# Tuning a nanobody against a DUF306 protein

The target was a DUF306 domain-containing protein from Hydrogenophaga, possibly a single domain of it: MTRPLNLRRRHVLLALPLTAAGCAGLSAAPAPVLVGTEWRLESLGGKDLPASSQASLTFPESGRVAGNASCNRFFGTYTQTGQKLSFSQMGSTRMACIGPAAEQETRYLAALQKATGFEVDGGRLILRLSGQEPPLRFSRVR

The starting binder was a 114-residue nanobody: QVQLQESGGGLVQAGGSLRLSCAASGSISSSDLMGWYRQAPGKQREFVAISYVKELFYAGSVKGRFTISRDNAKNTVYLQMNSLEPEDTAVYYCNVRHGSKQYWGQGTQVTVSA

In silico complex, binder last:
Amino acid sequence: MTRPLNLRRRHVLLALPLTAAGCAGLSAAPAPVLVGTEWRLESLGGKDLPASSQASLTFPESGRVAGNASCNRFFGTYTQTGQKLSFSQMGSTRMACIGPAAEQETRYLAALQKATGFEVDGGRLILRLSGQEPPLRFSRVR
Amino acid sequence: QVQLQESGGGLVQAGGSLRLSCAASGSISSSDLMGWYRQAPGKQREFVAISYVKELFYAGSVKGRFTISRDNAKNTVYLQMNSLEPEDTAVYYCNVRHGSKQYWGQGTQVTVSA
């Protein structure tokens, strides 16, 4: 009965009862709050939009999303789990729309369908998109 | 299924006012989109106003003159039309969107005389 390794292993195990690690490490970070926020689209397809652009994204209540697509208003639902985010198929007001605004509206709504997650940093919202798509970048309106 | 009944159309002189109503029957939610479109003779149907959740949206040609409102207890949407112009002459249609389905009323005629 001359095995000091048991005592050394007990000291390691006693240090591993982890009284601090077990309690401190399990708290989930709170999910960012989107409800009540309004955002202006600043970048689409990796290119900055002109200051005159009206494209926006709003979260008027839990699970509901709306905004300006450039010509039309759009609306839909979203699901959020932590920083994961996805949107429903969007409906719109379906006004006649031509030229660059119509092209931007189509591209913006299509990009929203590819959203997989988001980040909020002060006055900025970043929507990560699936595939090799550049993220959508927004500035806060309120 | 949803059924829509418009009322309140008619003949009015320019500068006058009308209030349209649209009662919805059947299964709708207070979060469903309700709105108004219009179609003038020889033109495509165009957006007028919508109510969605707490947001109201207007076509530029009617902003400041028309007001959409909603009574969720009665499943009814209203369009208060003020300062009417001859260019507002059209058939006005009620629209409800519930999920992927859209519903349209039969329309109510609004005629604005000079």
């Amino acid at each position: 009965m001359t095995r000091p390794l048991n005592l050394r292993r007990r000291h390691v195990l006693l240090a591993l009862p982890l009284t601090a690690a077990g309690c401190a490490g399990l708290s989930a970070a709170p999910a960012p709050v989107l409800v009540g926020t309004e955002w202006r689209l600043e970048s689409l397809g990796g290119k900055d939009l002109p200051a005159s652009s009206q494209a926006s994204l709003t979260f008027p209540e839990s699970g509901r999303v709306a905004g300006n697509a450039s010509c039309n208003r759009f609306f839909g639902t979203y699901t959020q789990t932590g920083q994961k985010l996805s949107f429903s198929q969007m409906g719109s007001t379906r006004m006649a729309c031509i030229g660059p605004a119509a092209e931007q509206e189509t591209r913006y709504l299509a990009a929203l369908q590819k959203a997989t997650g988001f980040e909020v940093d002060g006055g900025r919202l970043i929507l990560r998109l699936s595939g090799q798509e550049p993220p959508l970048r927004f500035s806060r309106v309120r | 299924q949803v059924q829509l009944q418009e009322s309140g159309g008619g003949l009015v002189q320019a500068g006058g006012s009308l209030r349209l109503s649209c009662a919805a029957s059947g299964s709708i939610s207070s979060s469903d989109l309700m709105g108004w479109y219009r179609q003038a003779p020889g033109k495509q149907r165009e957006f007028v106003a919508i109510s969605y959740v707490k947001e109201l949206f207007y076509a530029g040609s009617v902003k400041g003159r028309f007001t959409i409102s909603r009574d969720n207890a009665k499943n009814t949407v209203y369009l208060q039309m003020n300062s009417l112009e001859p260019e507002d002459t059209a058939v006005y249609y009620c629209n409800v969107r519930h999920g992927s389905k859209q519903y349209w009323g039969q329309g109510t005629q609004v005629t604005v005389s000079a």

Residues are numbered sequentially along each chain, without an antibody numbering scheme. Every structure and outcome here was computed rather than measured, and real binding may differ.

The site spanned target strands carrying R64, A66, R73, F75 and G76, plus loop residues P60, E61 and S88 through M95. At the start, the binder's L33, Y52 and R97 lay against target F75. Binder S31 hydrogen-bonded to target E61, binder E55 formed a salt bridge with target R73, and the framework residue F47 rested on target T93 and M95.

Each candidate was built from, and compared with, the best design so far, called the template.

## R97F

The R97F variant was predicted to outperform the starting design. In the binder's CDR3, R97 had leaned on target F75 while holding a positive charge near target R94. Phenylalanine kept the F75 contact without the charge, so it probably both eased repulsion and gave the ring a better partner. Elsewhere, binder Y37 and Y52 gained hydrogen bonds to the target backbone at S92 and V65, respectively. This candidate became the template.

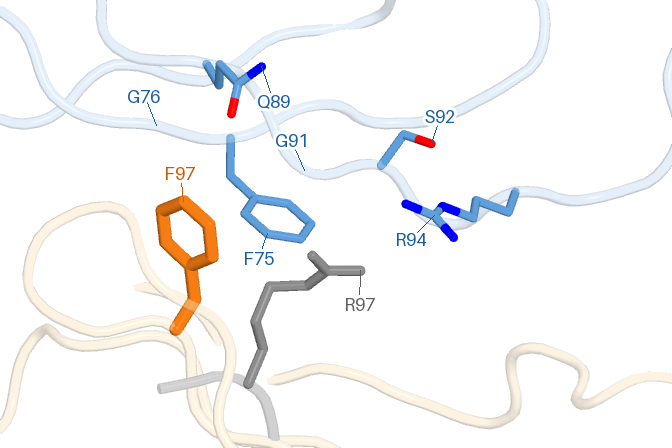
R97F is shown with the old side chain in gray, the new one in orange and target residues, including F75 and R94, in blue. Here and below, any dashes link polar atoms that lie close in one sampled model; only those that persist from model to model count as bonds in the text.

## S29D

Following S29D, the binder was predicted to bind about as strongly as before. S29, in CDR1, had only grazed target R64. Aspartate formed a salt bridge with that arginine but also sat near the negative charge of target E61, and the two effects may have cancelled. The template stayed as it was.

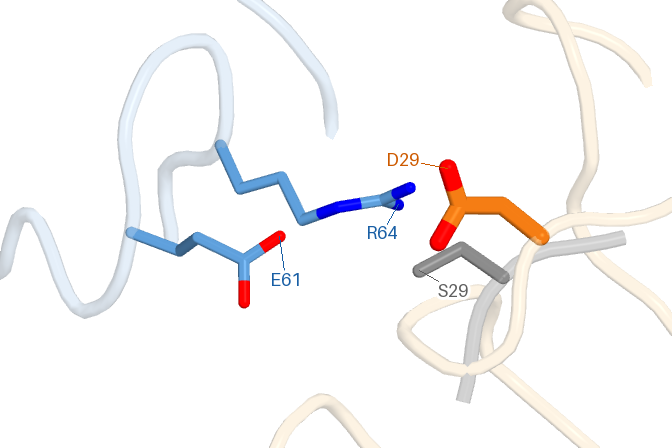
S29D is shown with target E61 and R64.

## K54G + F97D

In the model, K54G + F97D made a far looser binder, with no reliable bound arrangement. Binder K54, in CDR2, had no consistent target contact, whereas F97 had covered target F75. Burying a carboxylate against a nonpolar ring is costly, which makes F97D the natural suspect, but glycine could also have loosened CDR2. The two were not tested separately, and neither was kept.

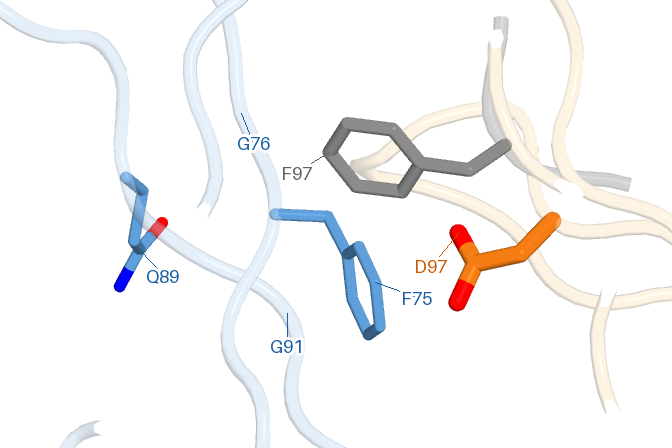
F97D is shown with target F75, G76, Q89 and G91.

## D32R

Against the template, D32R was predicted to be much weaker. The binder's D32, in CDR1, had formed a salt bridge with target R64, and with arginine there the model could not place the binder confidently. Reversing the charge plausibly turned an attraction into a repulsion, so D32 stayed.

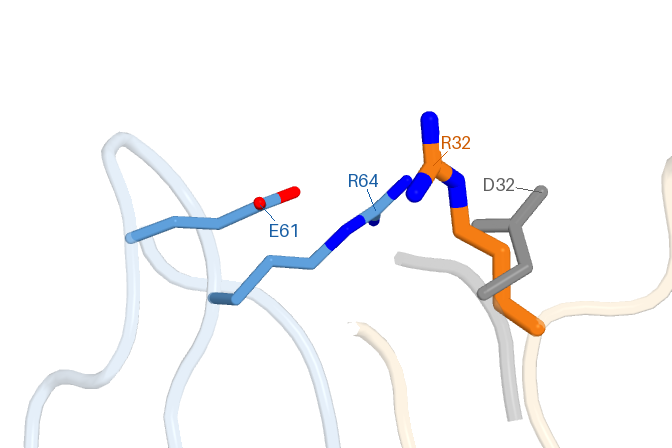
D32R is shown with target E61 and R64.

## Q102E

Predicted affinity improved with Q102E. This CDR3 glutamine had only brushed target G91 and R94. Glutamate, nearly the same shape but negatively charged, formed a salt bridge with R94, which probably explains the gain. The binder's E55 also regained its starting salt bridge to target R73, while its Y52 lost the hydrogen bond to target V65. The template now carried R97F + Q102E.

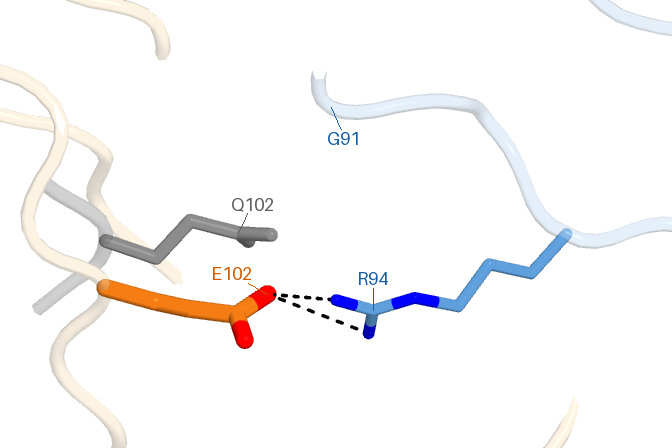
Q102E is shown with target G91 and R94.

## Y52I + E55N

Y52I + E55N seemed to diminish predicted affinity sharply, leaving no trustworthy pose. Both positions lie in the binder's CDR2. Y52 had lain against target R64, A66 and F75 and hydrogen-bonded to the backbone of G76, while E55 had paired with target R73. The candidate gave up a ring, a hydroxyl and a charge at once, so the loss could not be assigned to either substitution. It was set aside.

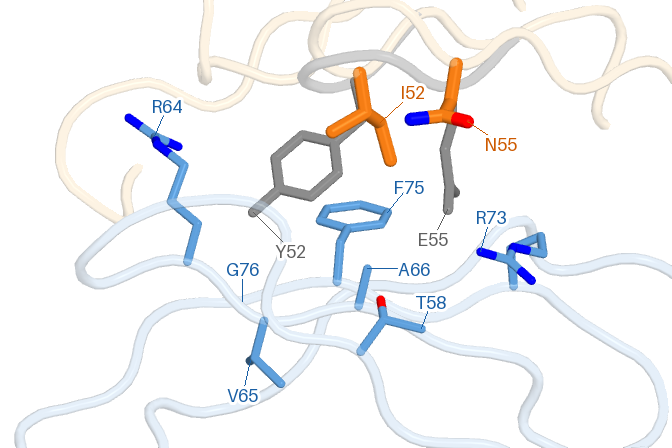
The Y52I + E55N variant is laid onto the earlier design's pose, with target residues including R64, A66, R73, F75 and G76.

## L33I

The L33I variant fell far short of the template in predicted binding. Binder L33, in CDR1, had rested on target F75, and its isomer yielded no convincing complex. Isoleucine is similarly hydrophobic but branches closer to the backbone, so shape may have mattered here. The contacts alone did not explain so large a drop. Leucine was retained.

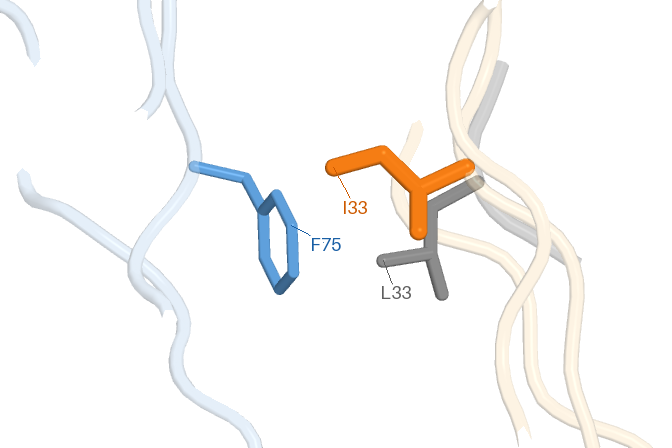
L33I is shown with target F75.

## D32T

Following D32T, the binder was expected to bind much more weakly, and its position on the target became uncertain. Threonine is small and polar but cannot replace the salt bridge from binder D32 to target R64. Since it introduced no positive charge, losing the aspartate appeared to be damaging in itself. The template was unchanged.

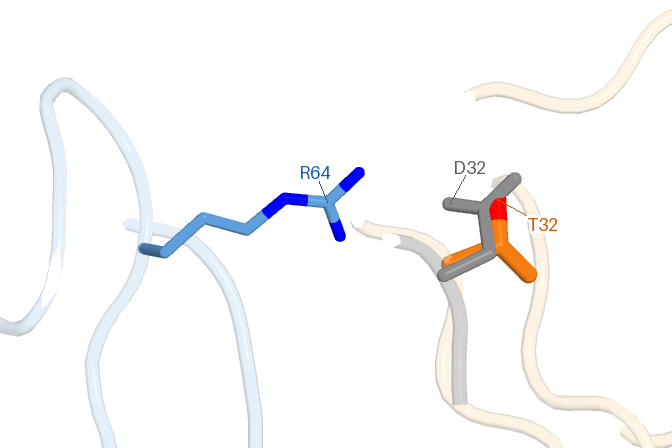
D32T is shown with target R64.

## F57R

F57R likely made a looser binder, according to the prediction. In CDR2, F57 had stretched across target R73, T93 and M95. Arginine still touched R73 but lost the other contacts and brought like charges together. Less nonpolar contact and added repulsion probably both contributed, and the substitution was dropped.

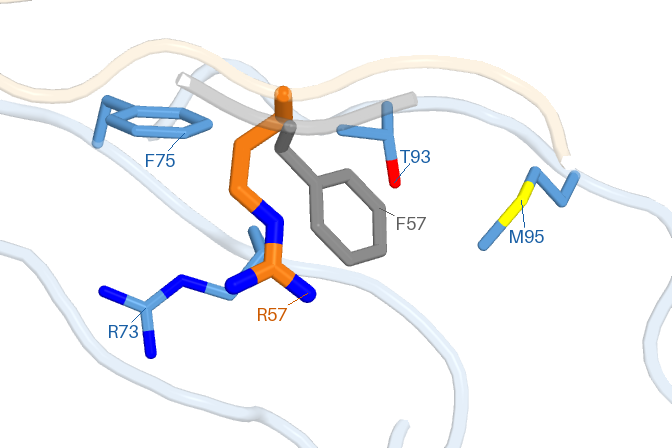
F57R is shown with target R73, F75, T93 and M95.

## F97L

Compared with the template, F97L was computed to be far weaker. Binder F97 had been lying against target F75 and G91, and the leucine variant found no dependable pose. Leucine preserved the nonpolar character, which suggests that the reach or flat face of the ring also counted. Phenylalanine stayed.

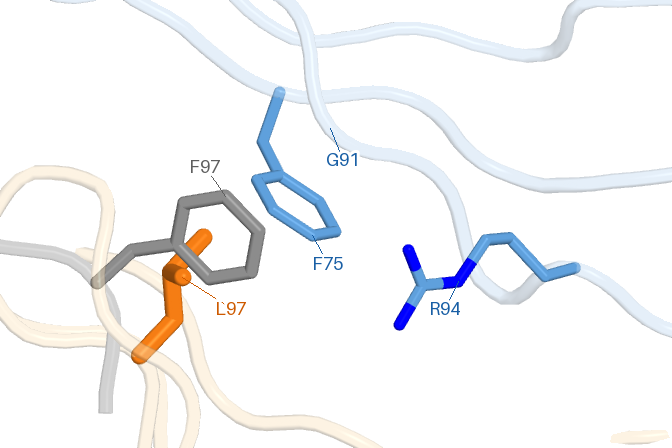
F97L is shown with target F75, G91 and R94.

## L33N

Modelled affinity was badly compromised by L33N. Where the binder's leucine had sat snugly on target F75, asparagine made only glancing contact. Its polar amide is a poor match for an aromatic surface, which may be why a side chain of broadly similar size could not substitute. It was not kept.

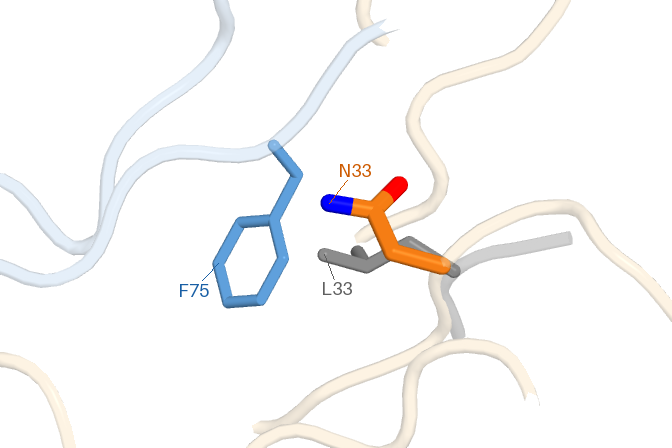
L33N is shown with target F75.

## S31R + F97L

S31R + F97L appeared to cut predicted affinity severely, and the model settled on no clear complex. Binder S31, in CDR1, had hydrogen-bonded to target E61 and nestled against R64, while F97 had contacted target F75 and G91. Arginine might crowd or repel R64, but F97L alone had already caused a large drop, so this candidate revealed little about position 31. Neither substitution was carried forward.

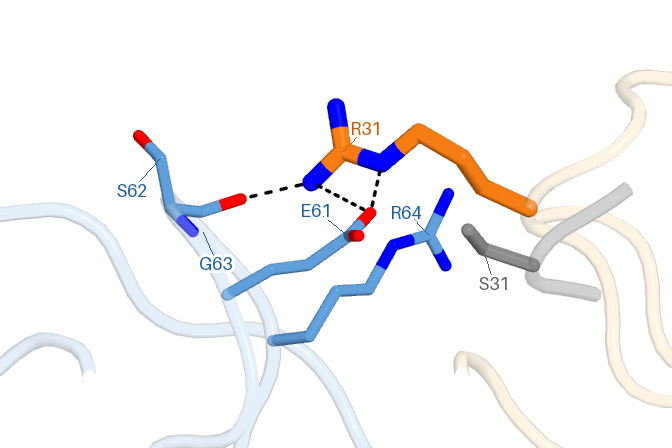
S31R is shown with target E61, S62, G63 and R64.

## S29D with E102 in place

On the template containing Q102E, the S29D variant's predicted binding roughly paralleled the template's. Once again, a faint contact with target R64 became a salt bridge, accompanied by a like charge near target E61. Binder Y52 recovered its hydrogen bond to the backbone of target V65, without an evident overall benefit. A new salt bridge seemed to be worth little when a like charge came with it, and S29 remained.

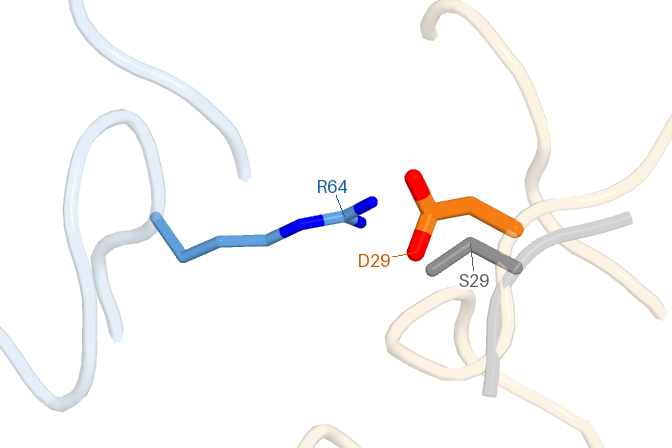
S29D is shown with target R64.

## L33Y

Following L33Y, the binder was predicted to bind more weakly. Tyrosine maintained contact with target F75, and binder Y52 gained the hydrogen bond to target V65, so the contacts offered no obvious reason for the decline. The larger side chain may have fitted awkwardly where binder Y52 and F97 already surrounded F75. The template kept its leucine.

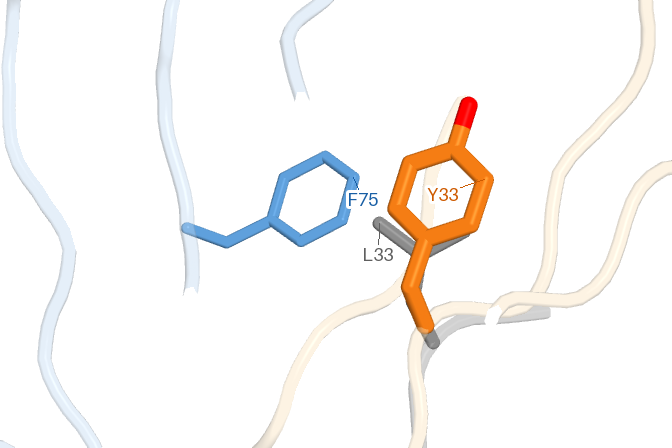
L33Y is shown with target F75.

## D32I

D32I was predicted to make a much looser binder, with no well-defined placement on the target. Isoleucine offered only hydrocarbon where binder D32 had paired with target R64. Positive, neutral polar and hydrophobic replacements had now all fared badly, pointing to the aspartate's negative charge as the important feature. D32 was retained.

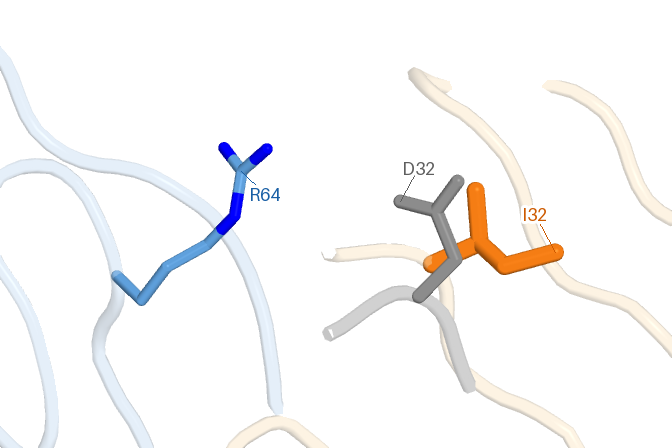
D32I is shown with target R64.

## L33P + A59V

Relative to the template, L33P + A59V was predicted to be stronger. Proline preserved the contact between binder position 33 and target F75. In CDR2, A59 had hardly reached target M95, whereas the larger valine settled against it. Binder Y52 meanwhile lost contact with target R64.

Valine may have added useful nonpolar contact, and proline may have stiffened CDR1 while fitting compactly against F75. Neither was tried alone, so the credit belongs to the pair. Both joined R97F and Q102E in the template.

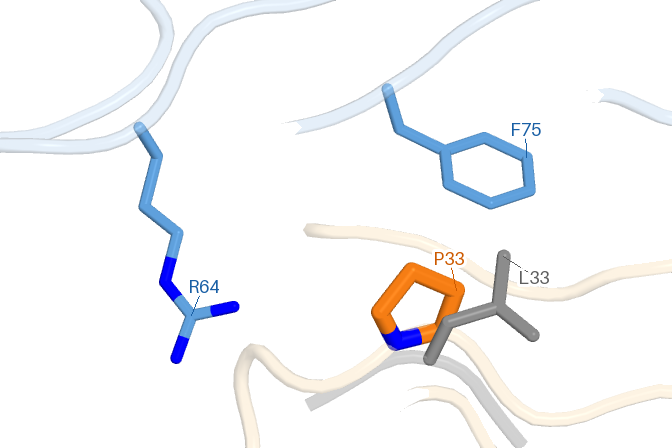
L33P is shown with target R64 and F75.

## Y52I

Predicted affinity improved greatly with Y52I. The binder's tyrosine had contacted target A66 and F75 and hydrogen-bonded to the backbone of V65 and G76. Isoleucine gave up those hydrogen bonds and lay against target R73 and F75. Binder K54 gained a hydrogen bond to the backbone of target P60, and binder F97 reached target M90. The smaller side chain may have let the surfaces settle more closely, and this candidate became the template.

The same substitution had been part of the poorly scoring Y52I + E55N pair. That casts suspicion on E55N, but the earlier candidate also lacked P33 and V59, so isoleucine's benefit might depend on those residues.

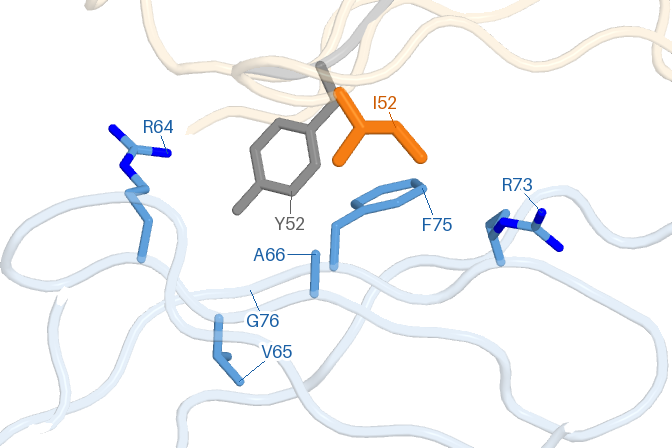
Y52I is shown with target R64, V65, A66, R73, F75 and G76.

## F97L with P33, I52 and V59 in place

On this template, F97L seemed to diminish predicted affinity. Binder F97 had spanned target F75, M90 and G91, while leucine reached only F75. The hydrogen bond from binder S100 to the backbone of target Q89 also disappeared. The complex held together this time, perhaps because the rest of the interface gave more support, but the ring was still preferred and was kept.

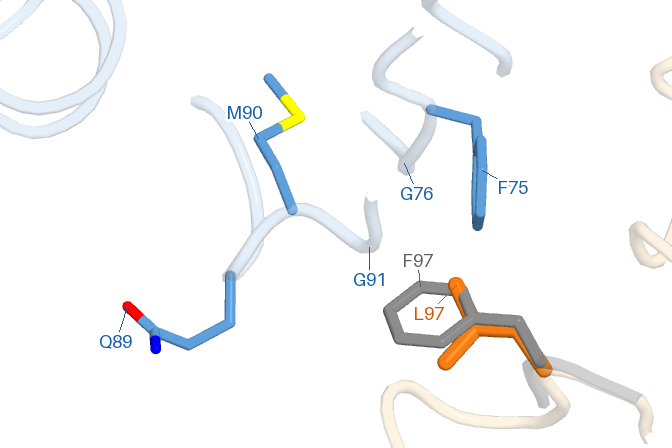
F97L is shown with target F75, G76, Q89, M90 and G91.

## The resulting design

The best design carried L33P + Y52I + A59V + R97F + Q102E. It was predicted to bind far better than the starting nanobody, with a confidently modelled interface.

Its sequence was: QVQLQESGGGLVQAGGSLRLSCAASGSISSSDPMGWYRQAPGKQREFVAISIVKELFYVGSVKGRFTISRDNAKNTVYLQMNSLEPEDTAVYYCNVFHGSKEYWGQGTQVTVSA

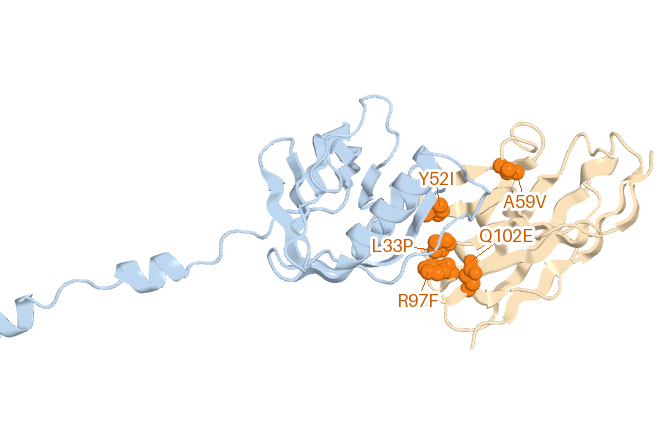
The final complex is shown with the target in pale blue, the binder in pale orange and the side chains that differ from the start as orange spheres.

## What this target wants from a binder

The predictions favored a closely fitted nonpolar cluster around target F75, supplied by binder P33, I50, I52 and F97. Phenylalanine was the best residue tried at 97, and isoleucine beat tyrosine at 52 once P33 and V59 were present. Position 33 was particular about its occupant: leucine served, as did proline alongside V59, but isoleucine, asparagine and tyrosine fared worse. Binder F47, F57 and V59 extended the nonpolar contact over the target's T93 and M95.

Around that core, the predictions favored acidic side chains facing the target's arginines: binder D32 with R64, E102 with R94 and E55 with R73. The evidence was strongest for D32, direct for E102 and only suggestive for E55. An extra acid at binder position 29, close to target E61, brought no clear predicted gain.

The modelled results argued against replacing binder D32, putting arginine at 57 or 97 near the target's own arginines, and trading the ring at 97 for leucine. They also favored fit over added polar contacts, since a large predicted gain came from giving up a tyrosine's hydrogen bonds for a smaller nonpolar side chain.